The site on this GP-PDE domain-containing protein posed a problem of mixed chemistry: its helices placed leucine and isoleucine side chains among small polar residues and charges of both signs, and a binder had to meet them all with one face of its strands. All structures and binding outcomes described here were computed, not measured.

Target sequence: MSSISYPSDETSLRARIIAHRGFWIEPTEKNSLSAFIRALTNGFGIETDVRDLDGELVISHDPARSSEKHISFSAFLEIYKSIGTDGWLALNIKSDGLSGWITDHLEKFAIKNAFVFDMSVPDMRHYMNSRVNVFTRMSDIEPVACCVERCAGVWVDSFDEPYATSSLINSVAKERRFAAIVSPELHKKNHIDAWSDWASSFNLNENGRLMLCTDFPSEALEYFGDNDD

Starting minibinder, 84 residues: GITIREVPSDDPNYRRFEVVIEKSGQKFYFTAPVDAEVRVKRLNENGVDILIAKVYEKNGQRTVVSVTDKGLVRQARSLVPEQR

In silico complex, binder last:
Amino acid sequence: MSSISYPSDETSLRARIIAHRGFWIEPTEKNSLSAFIRALTNGFGIETDVRDLDGELVISHDPARSSEKHISFSAFLEIYKSIGTDGWLALNIKSDGLSGWITDHLEKFAIKNAFVFDMSVPDMRHYMNSRVNVFTRMSDIEPVACCVERCAGVWVDSFDEPYATSSLINSVAKERRFAAIVSPELHKKNHIDAWSDWASSFNLNENGRLMLCTDFPSEALEYFGDNDD
Amino acid sequence: GITIREVPSDDPNYRRFEVVIEKSGQKFYFTAPVDAEVRVKRLNENGVDILIAKVYEKNGQRTVVSVTDKGLVRQARSLVPEQR
């Protein structure tokens, strides 16, 4: 629908390389403060998981437990704002009913470079009625992108097959639509052939509507763009 | 805690800063042009002290140094988005 509000397509490649669960060095750092700070300090985006616990928004991939310490979503956004980069936030929504809180938090911190994805379809409808950027999902096991005409972009994944080909991505990211591409190593598959296919077919560095979620953000920056030490 | 102080610089065109992580005694150094603005923000999150130092150069370049009480997190150059 032509009434969709699209985010800026002017961000740098560095800001569009999305560090999966932050920029961790050791696997135990995934979704930790250190991984988040490292990603943002290096100018990368972050993919992370948002849930609720006891009336608060928290960062947690697994169901959150009151007996454990969790980074609050407010603290996560405060860190983002304090560092002050334009890295994209890919917010995986793990609980239903959070659309109002998510929208309010992003507005409070004036965060514009963020989108939500992976919510249930009934819950997605609430986000589509808000001002938050919504990405629908598409993959080899879910090849029909639900409600795509009402979304700012598509989260393009490959679980079992090399589905996110350059041809598919070009067709998804036409006109003003964004595409966030999932790198194969997120599913323990080798990324080399996929990165080569993408680089031979489009210029990730020059197309501000294309984003890459990866476990190898520094390597991706070197591979797809300039190396700005 | 984490402390930051300006220290003597061997180059008159640059300022020099020392950052000390008090628990470990680790020290880190960074420089900034003499005419740069340096802003420091401190946070404590889940019991972790965080120091963020931002260097704003006249040419529009920005350098961010982030330190936690567990160490230097990494320094990177970036441009602050300029408004028209």
């Amino acid at each position: 629908m032509s009434s969709i509000s699209y985010p800026s397509d002017e961000t740098s490649l560095r800001a569009r390389i999305i560090a999966h669960r932050g920029f961790w060095i050791e696997p135990t750092e995934k979704n930790s403060l250190s991984a988040f700070i490292r990603a943002l300090t290096n100018g990368f985006g972050i993919e992370t998981d948002v849930r609720d616990l006891d009336g608060e928004l928290v960062i947690s991939h697994d169901p959150a437990r009151s007996s454990e310490k969790h980074i609050s979503f407010s603290a996560f956004l405060e860190i983002y704002k304090s560092i002050g980069t334009d890295g994209w936030l890919a917010l995986n929504i793990k609980s239903d009913g959070l659309s109002g809180w998510i929208t309010d938090h992003l507005e409070k911190f004036a965060i514009k470079n963020a989108f939500v994805f992976d919510m249930s379809v009934p819950d997605m409808r609430h986000y589509m009625n808000s001002r938050v950027n919504v990405f629908t999902r598409m993959s080899d096991i879910e090849p029909v992108a639900c409600c795509v005409e009402r979304c700012a972009g598509v989260w393009v994944d490959s679980f079992d097959e090399p589905y996110a080909t350059s041809s598919l991505i070009n067709s998804v990211a036409k006109e003003r639509r964004f595409a966030a591409i999932v790198s194969p190593e997120l599913h323990k598959k080798n990324h080399i052939d996929a990165w080569s296919d993408w680089a031979s077919s489009f210029n990730l560095n020059e197309n501000g509507r294309l984003m890459l979620c990866t476990d190898f953000p520094s390597e991706a920056l070197e591979y797809f763009g300039d190396n700005d030490d | 805690g984490i402390t930051i102080r300006e220290v003597p610089s061997d180059d008159p065109n640059y300022r020099r800063f020392e950052v000390v992580i008090e628990k470990s005694g680790q020290k880190f150094y960074f420089t900034a042009p003499v005419d740069a603005e340096v802003r420091v923000k401190r946070l404590n999150e889940n019991g972790v002290d965080i120091l963020i130092a931002k260097v704003y150069e006249k040419n529009g370049q920005r350098t961010v140094v982030s330190v936690t009480d567990k160490g230097l997190v990494r320094q990177a150059r970036s441009l602050v988005p300029e408004q028209r």

Each round compared a binder variant with the baseline, the best design up to that point. Residues belong to the binder unless identified as the target's.

## Round 1: E45I and S78Y

Taken together, E45I and S78Y appeared to favor predicted binding strongly. I45 kept the glutamate's contacts with target L33, A75 and I79 while removing a negative charge near target E78. Unlike the unengaged serine, Y78 lay against target R14, N42 and G43 and hydrogen-bonded to the target's T41 backbone. Either substitution could have contributed, and both were carried forward.

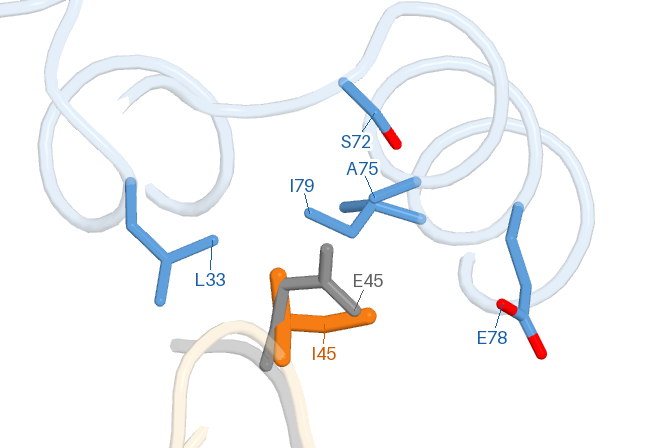
E45I near target L33, A75, E78 and I79, with the old side chain gray, the new one orange and target residues blue. Throughout, dashed lines are the polar contacts of just the one model drawn; the text goes by what most predictions agree on, which may be fewer bonds.

## Round 2: S66M

In the S66M variant, modelled recognition of the target was much poorer. Methionine reached target I37 and I83 but gave up the serine's hydrogen bond to target T41, and I45, I50 and I52 each lost contact with part of the site, suggesting crowding. S66 was retained.

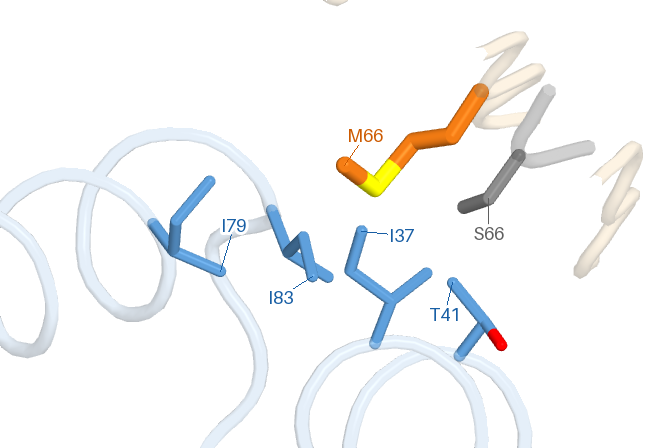
S66M near target I37, T41, I79 and I83.

## Round 3: I50V and R77M

With I50V and R77M swapped in, the design was predicted to bind more weakly. Valine still met target I37, and neither residue at position 77 engaged the target consistently. Farther away, A76 parted from target N42 and Y78 from target R14. Neither substitution was kept.

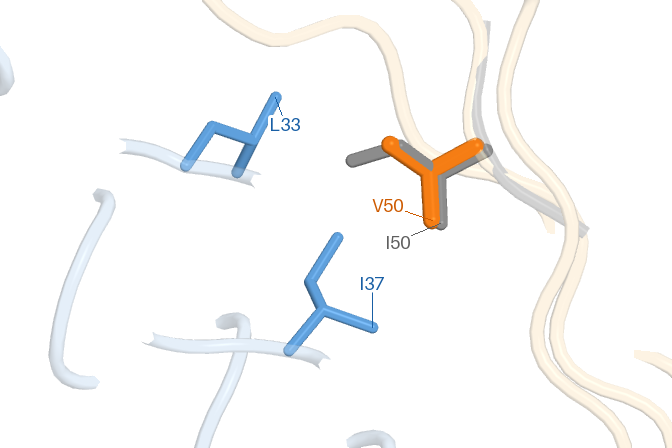
I50V beside target L33 and I37.

## Round 4: K41D

Predicted binding improved after K41D, which joined the baseline. Lysine and aspartate alike only grazed target S82, so local contacts did not explain the gain. Elsewhere, R62 gained a hydrogen bond to the target's I83 backbone and R74 lost one to target N42.

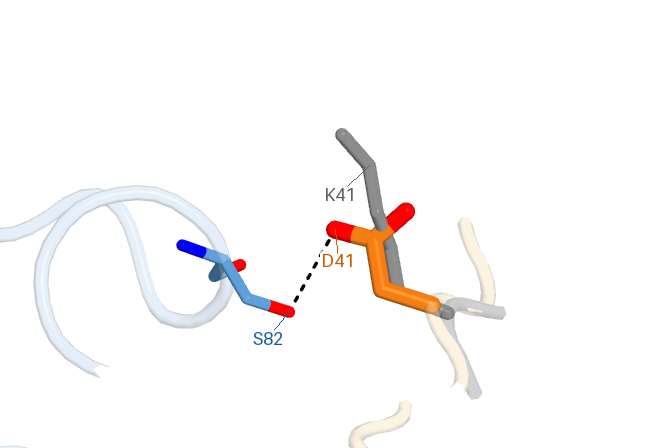
K41D beside target S82.

## Round 5: V64Y

The V64Y variant's computed affinity sank far below the baseline. Tyrosine kept the valine's contact with target T41 and added target I83, but R62 lost its hydrogen bonds to the target backbone at I83 and G84. The ring was probably too bulky, and V64 stayed.

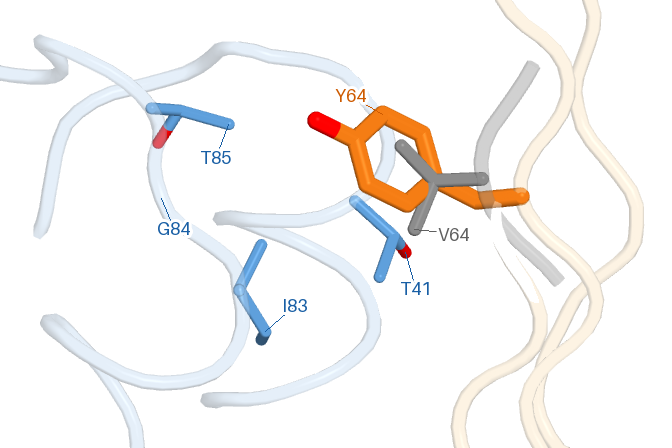
V64Y near target T41, I83, G84 and T85.

## Round 6: Y78D and R84Y

As a pair, Y78D and R84Y appeared to disfavor binding in the model and were dropped. Aspartate surrendered the tyrosine's packing and merely brushed target R14 and D229. At position 84, faint contacts with target S8 and E10 vanished. Position 78 seemed the likelier cause, although it was not isolated.

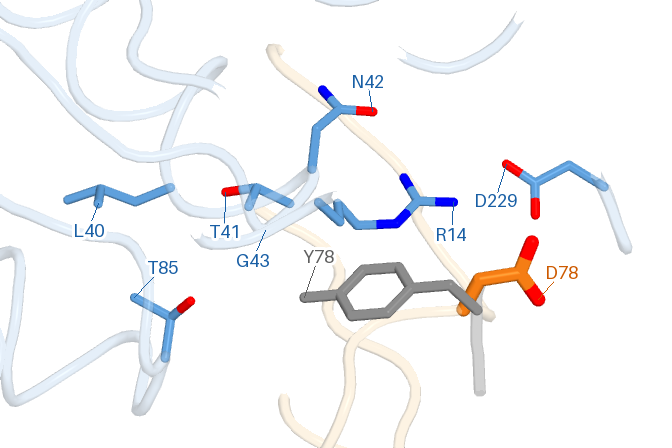
Y78D near target R14, N42, G43 and D229.

## Round 7: R62E and V64T

With R62E and V64T, predicted recognition was much poorer. T64 still rested on target T41, but glutamate could not donate the arginine's hydrogen bonds to the target backbone at I83 and G84. That loss plausibly mattered, as might the added polarity at position 64. The baseline stood.

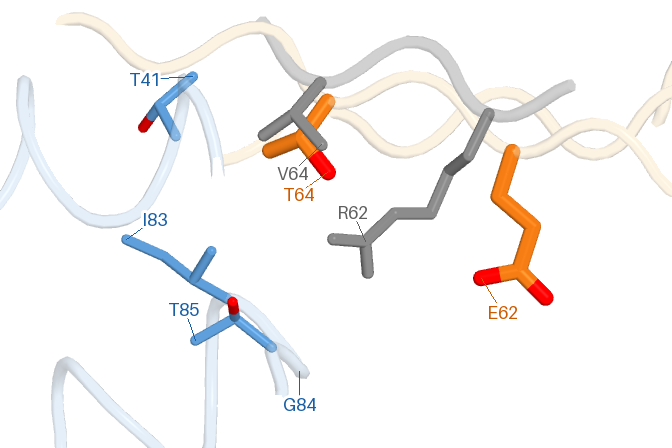
R62E and V64T near target T41, I83 and G84.

## Round 8: A76M and Q83R

Introducing A76M and Q83R gave a weaker predicted binder, which was set aside. Methionine touched target T41 and N42 just as alanine had, while position 83 remained unengaged. Y78 withdrew from target R14 and N42, perhaps displaced by the larger side chain nearby.

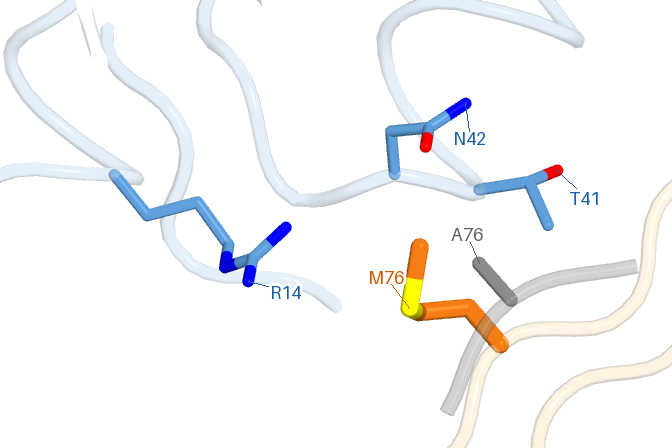
A76M near target R14, T41 and N42.

## Round 9: I50V

Computed binding remained comparable after I50V alone, and I50 was kept. Both branched side chains met target I37; L72 gained contact there as V73 lost it. This pointed to R77M, or the combination, as the liability in round 3, although the baseline had since changed.

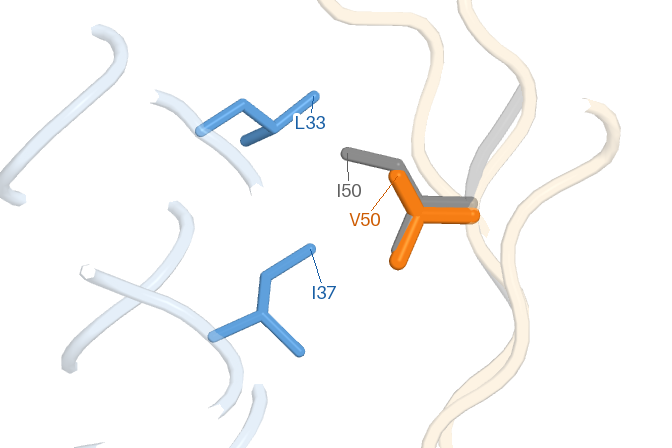
I50V with target L33 and I37.

## Round 10: I45R and A76E

With I45R and A76E, expected affinity fell far below the baseline, and the pair was discarded. The variant could not be placed reliably on the target, leaving its contacts unknown. Charge may have been poorly tolerated where I45 had covered target L33, A75 and I79, or where A76 had abutted target T41 and N42.

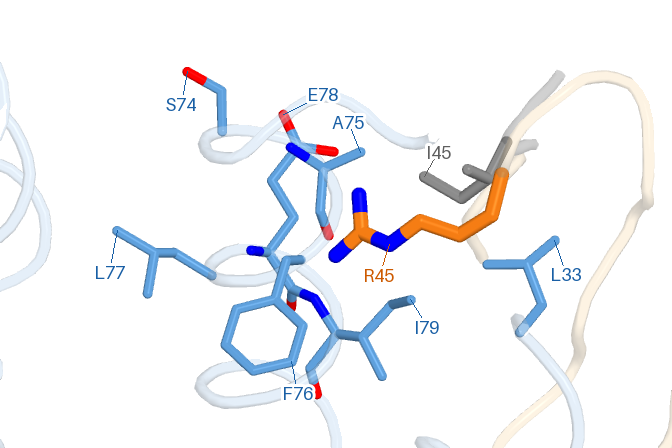
I45R laid onto the baseline pose, near target L33, A75, E78 and I79.

## Round 11: I52T and V64E

Together, I52T and V64E appeared to disfavor predicted binding strongly, and neither was kept. No dependable bound arrangement emerged. I52 had lain against target S82 and I83, and V64 against target T41, so burying polar groups at these positions may have been costly.

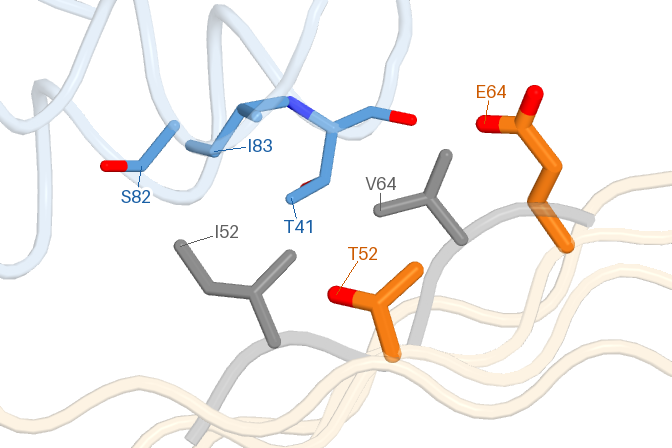
I52T and V64E near target T41, S82 and I83.

## Round 12: R74V and V80N

In the variant carrying R74V and V80N, modelled recognition was better, and both entered the baseline. V74 lost the arginine's contact with target N42 but still touched target R38 and T41, now without a like charge beside target R38. L72 also gained contact with target S34 and I37, and P81 with target D86, while V73 disengaged. Position 80 made no lasting contact before or after, so relief of repulsion was the likelier, though unproven, explanation.

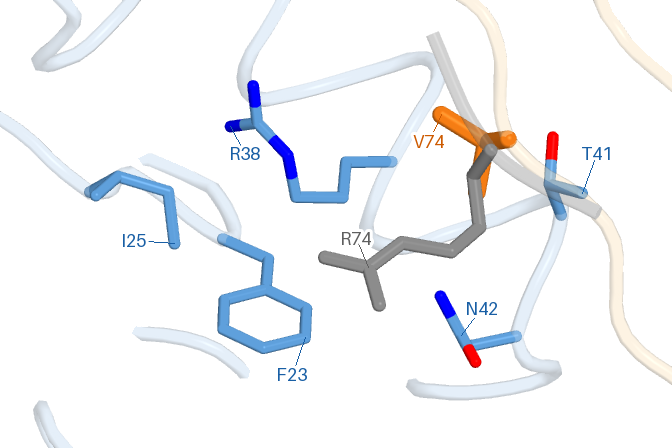
R74V near target R38, T41 and N42.

## Round 13: P81V and E82N

With P81V and E82N swapped in, the design was predicted to bind like the baseline, which stood. Valine added target T85 to the proline's contact with target D86, while N82 lost a glancing contact with target G84. This loop seemed permissive.

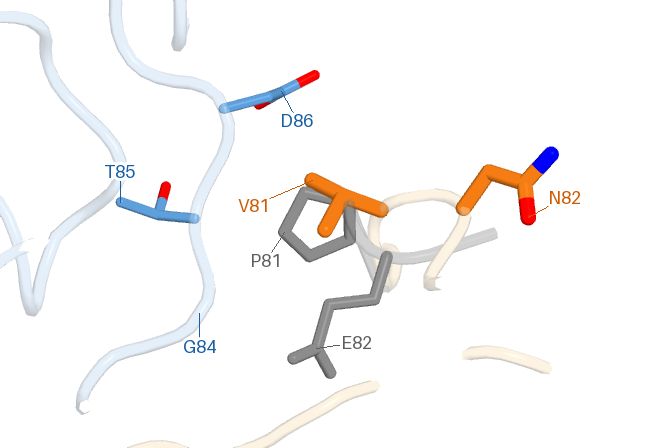
P81V and E82N near target G84, T85 and D86.

## Round 14: I45M and N46D

Predicted binding remained comparable after I45M and N46D, and neither was adopted. Methionine exchanged target L33 for E78 but still covered target A75 and I79, apparently preserving enough nonpolar packing. Position 46 traded a hydrogen bond to the target's H70 backbone for contact with target K69.

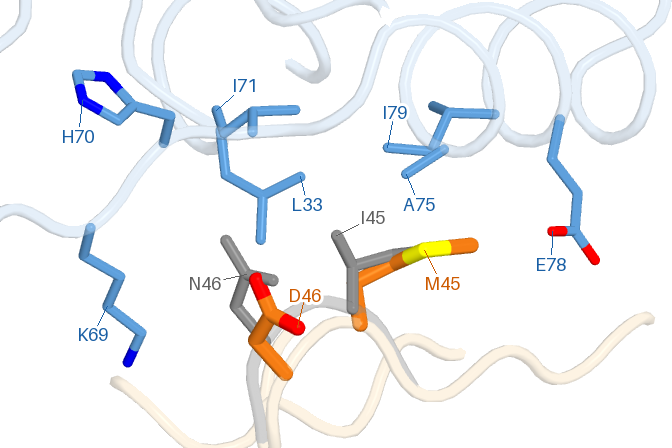
I45M and N46D near target L33, K69, H70, A75, E78 and I79.

## Round 15: K54V and E82N

With K54V and E82N, computed affinity stayed about level, leaving the baseline unchanged. Valine lost the lysine's hydrogen bond to the target's S82 backbone and only skimmed target I83, suggesting that the bond was dispensable. N82 again found no steady partner.

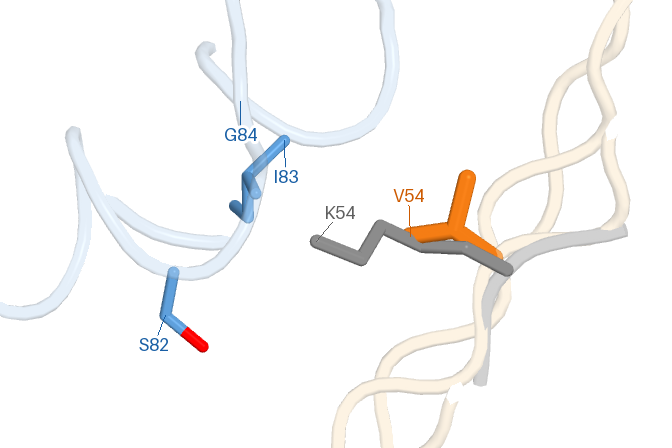
K54V near target S82, I83 and G84.

## Round 16: K54R and Y78Q

Taken together, K54R and Y78Q appeared neutral for predicted binding and were not kept. Arginine reproduced the lysine's contacts. Glutamine still reached target R14 but lost the tyrosine's other packing and its hydrogen bonds to the target backbone at T41 and G43. The contacts did not explain why this cost so little.

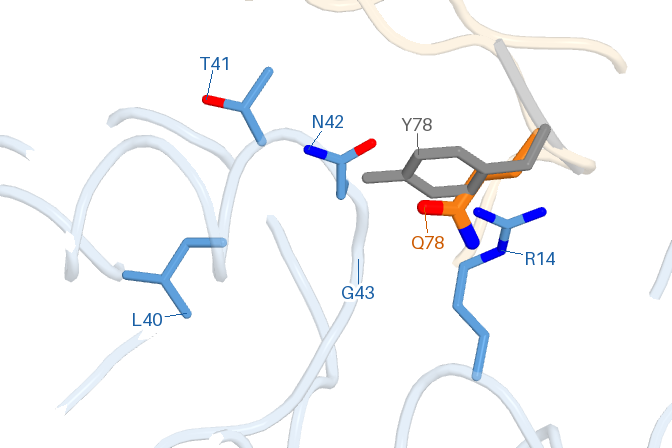
Y78Q near target R14, T41, N42 and G43.

## Round 17: S66T

In the S66T variant, modelled recognition was intact but no better, so S66 remained. Threonine preserved the hydrogen bond to target T41 and touched target I37. The contrast with methionine suggested that a small hydroxyl-bearing side chain suited this position.

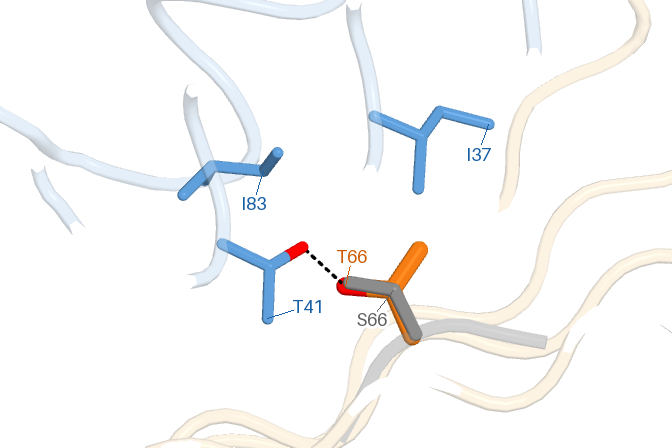
S66T near target I37, T41 and I83.

## Round 18: Y78H and P81R

Introducing Y78H and P81R left predicted binding much like that of the baseline, which was retained. Of the tyrosine's partners, histidine kept only target R14, while R81 added target S12 to the proline's contact with target D86. The changes may have offset each other, or both may have mattered little.

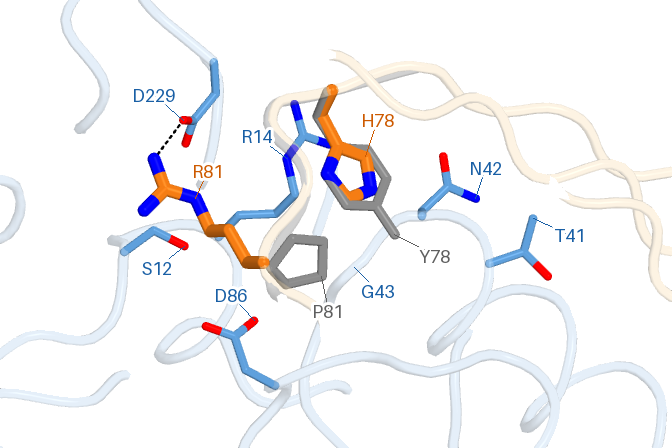
Y78H and P81R near target S12, R14, N42 and D86.

## Final design and target preferences

The best-ranked design carried K41D, E45I, R74V, S78Y and V80N. It was predicted to bind far better than the start, through a confidently modelled interface.

Final sequence: GITIREVPSDDPNYRRFEVVIEKSGQKFYFTAPVDAEVRVDRLNINGVDILIAKVYEKNGQRTVVSVTDKGLVVQARYLNPEQR

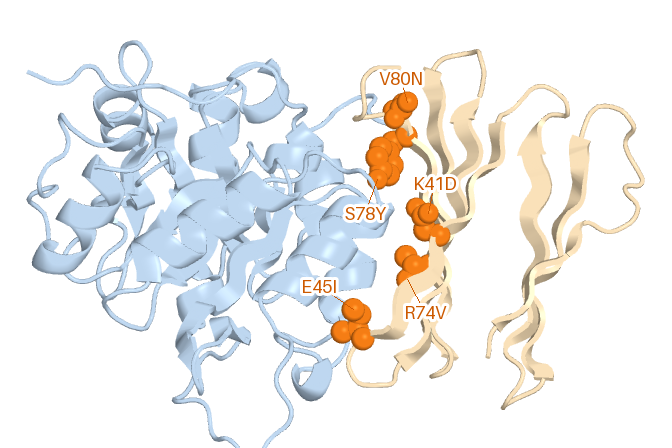
The final complex, with the target pale blue, the binder pale orange and side chains differing from the start as orange spheres.

The predictions favored a nonpolar binder face, with L43, I45, V48, I50 and I52 covering target L33, I37, A75, I79 and I83. Methionine was tolerated at position 45 and valine at 50. Around target T41 and N42, they favored compact side chains: valine at 64, serine or threonine at 66, and alanine at 76. At the edges, they preferred R62 donating hydrogen bonds to the target backbone, an uncharged valine at 74, and aspartate over lysine at 41. Position 78 accepted tyrosine, glutamine or histidine against target R14, while 54, 81 and 82 were permissive.

The clearest feature to avoid was bulk at positions 64 and 66. Paired substitutions also suggested avoiding charge at 45, added polarity at 52 and 64, acidic residues at 62, 76 and 78, and a positive charge facing target R38.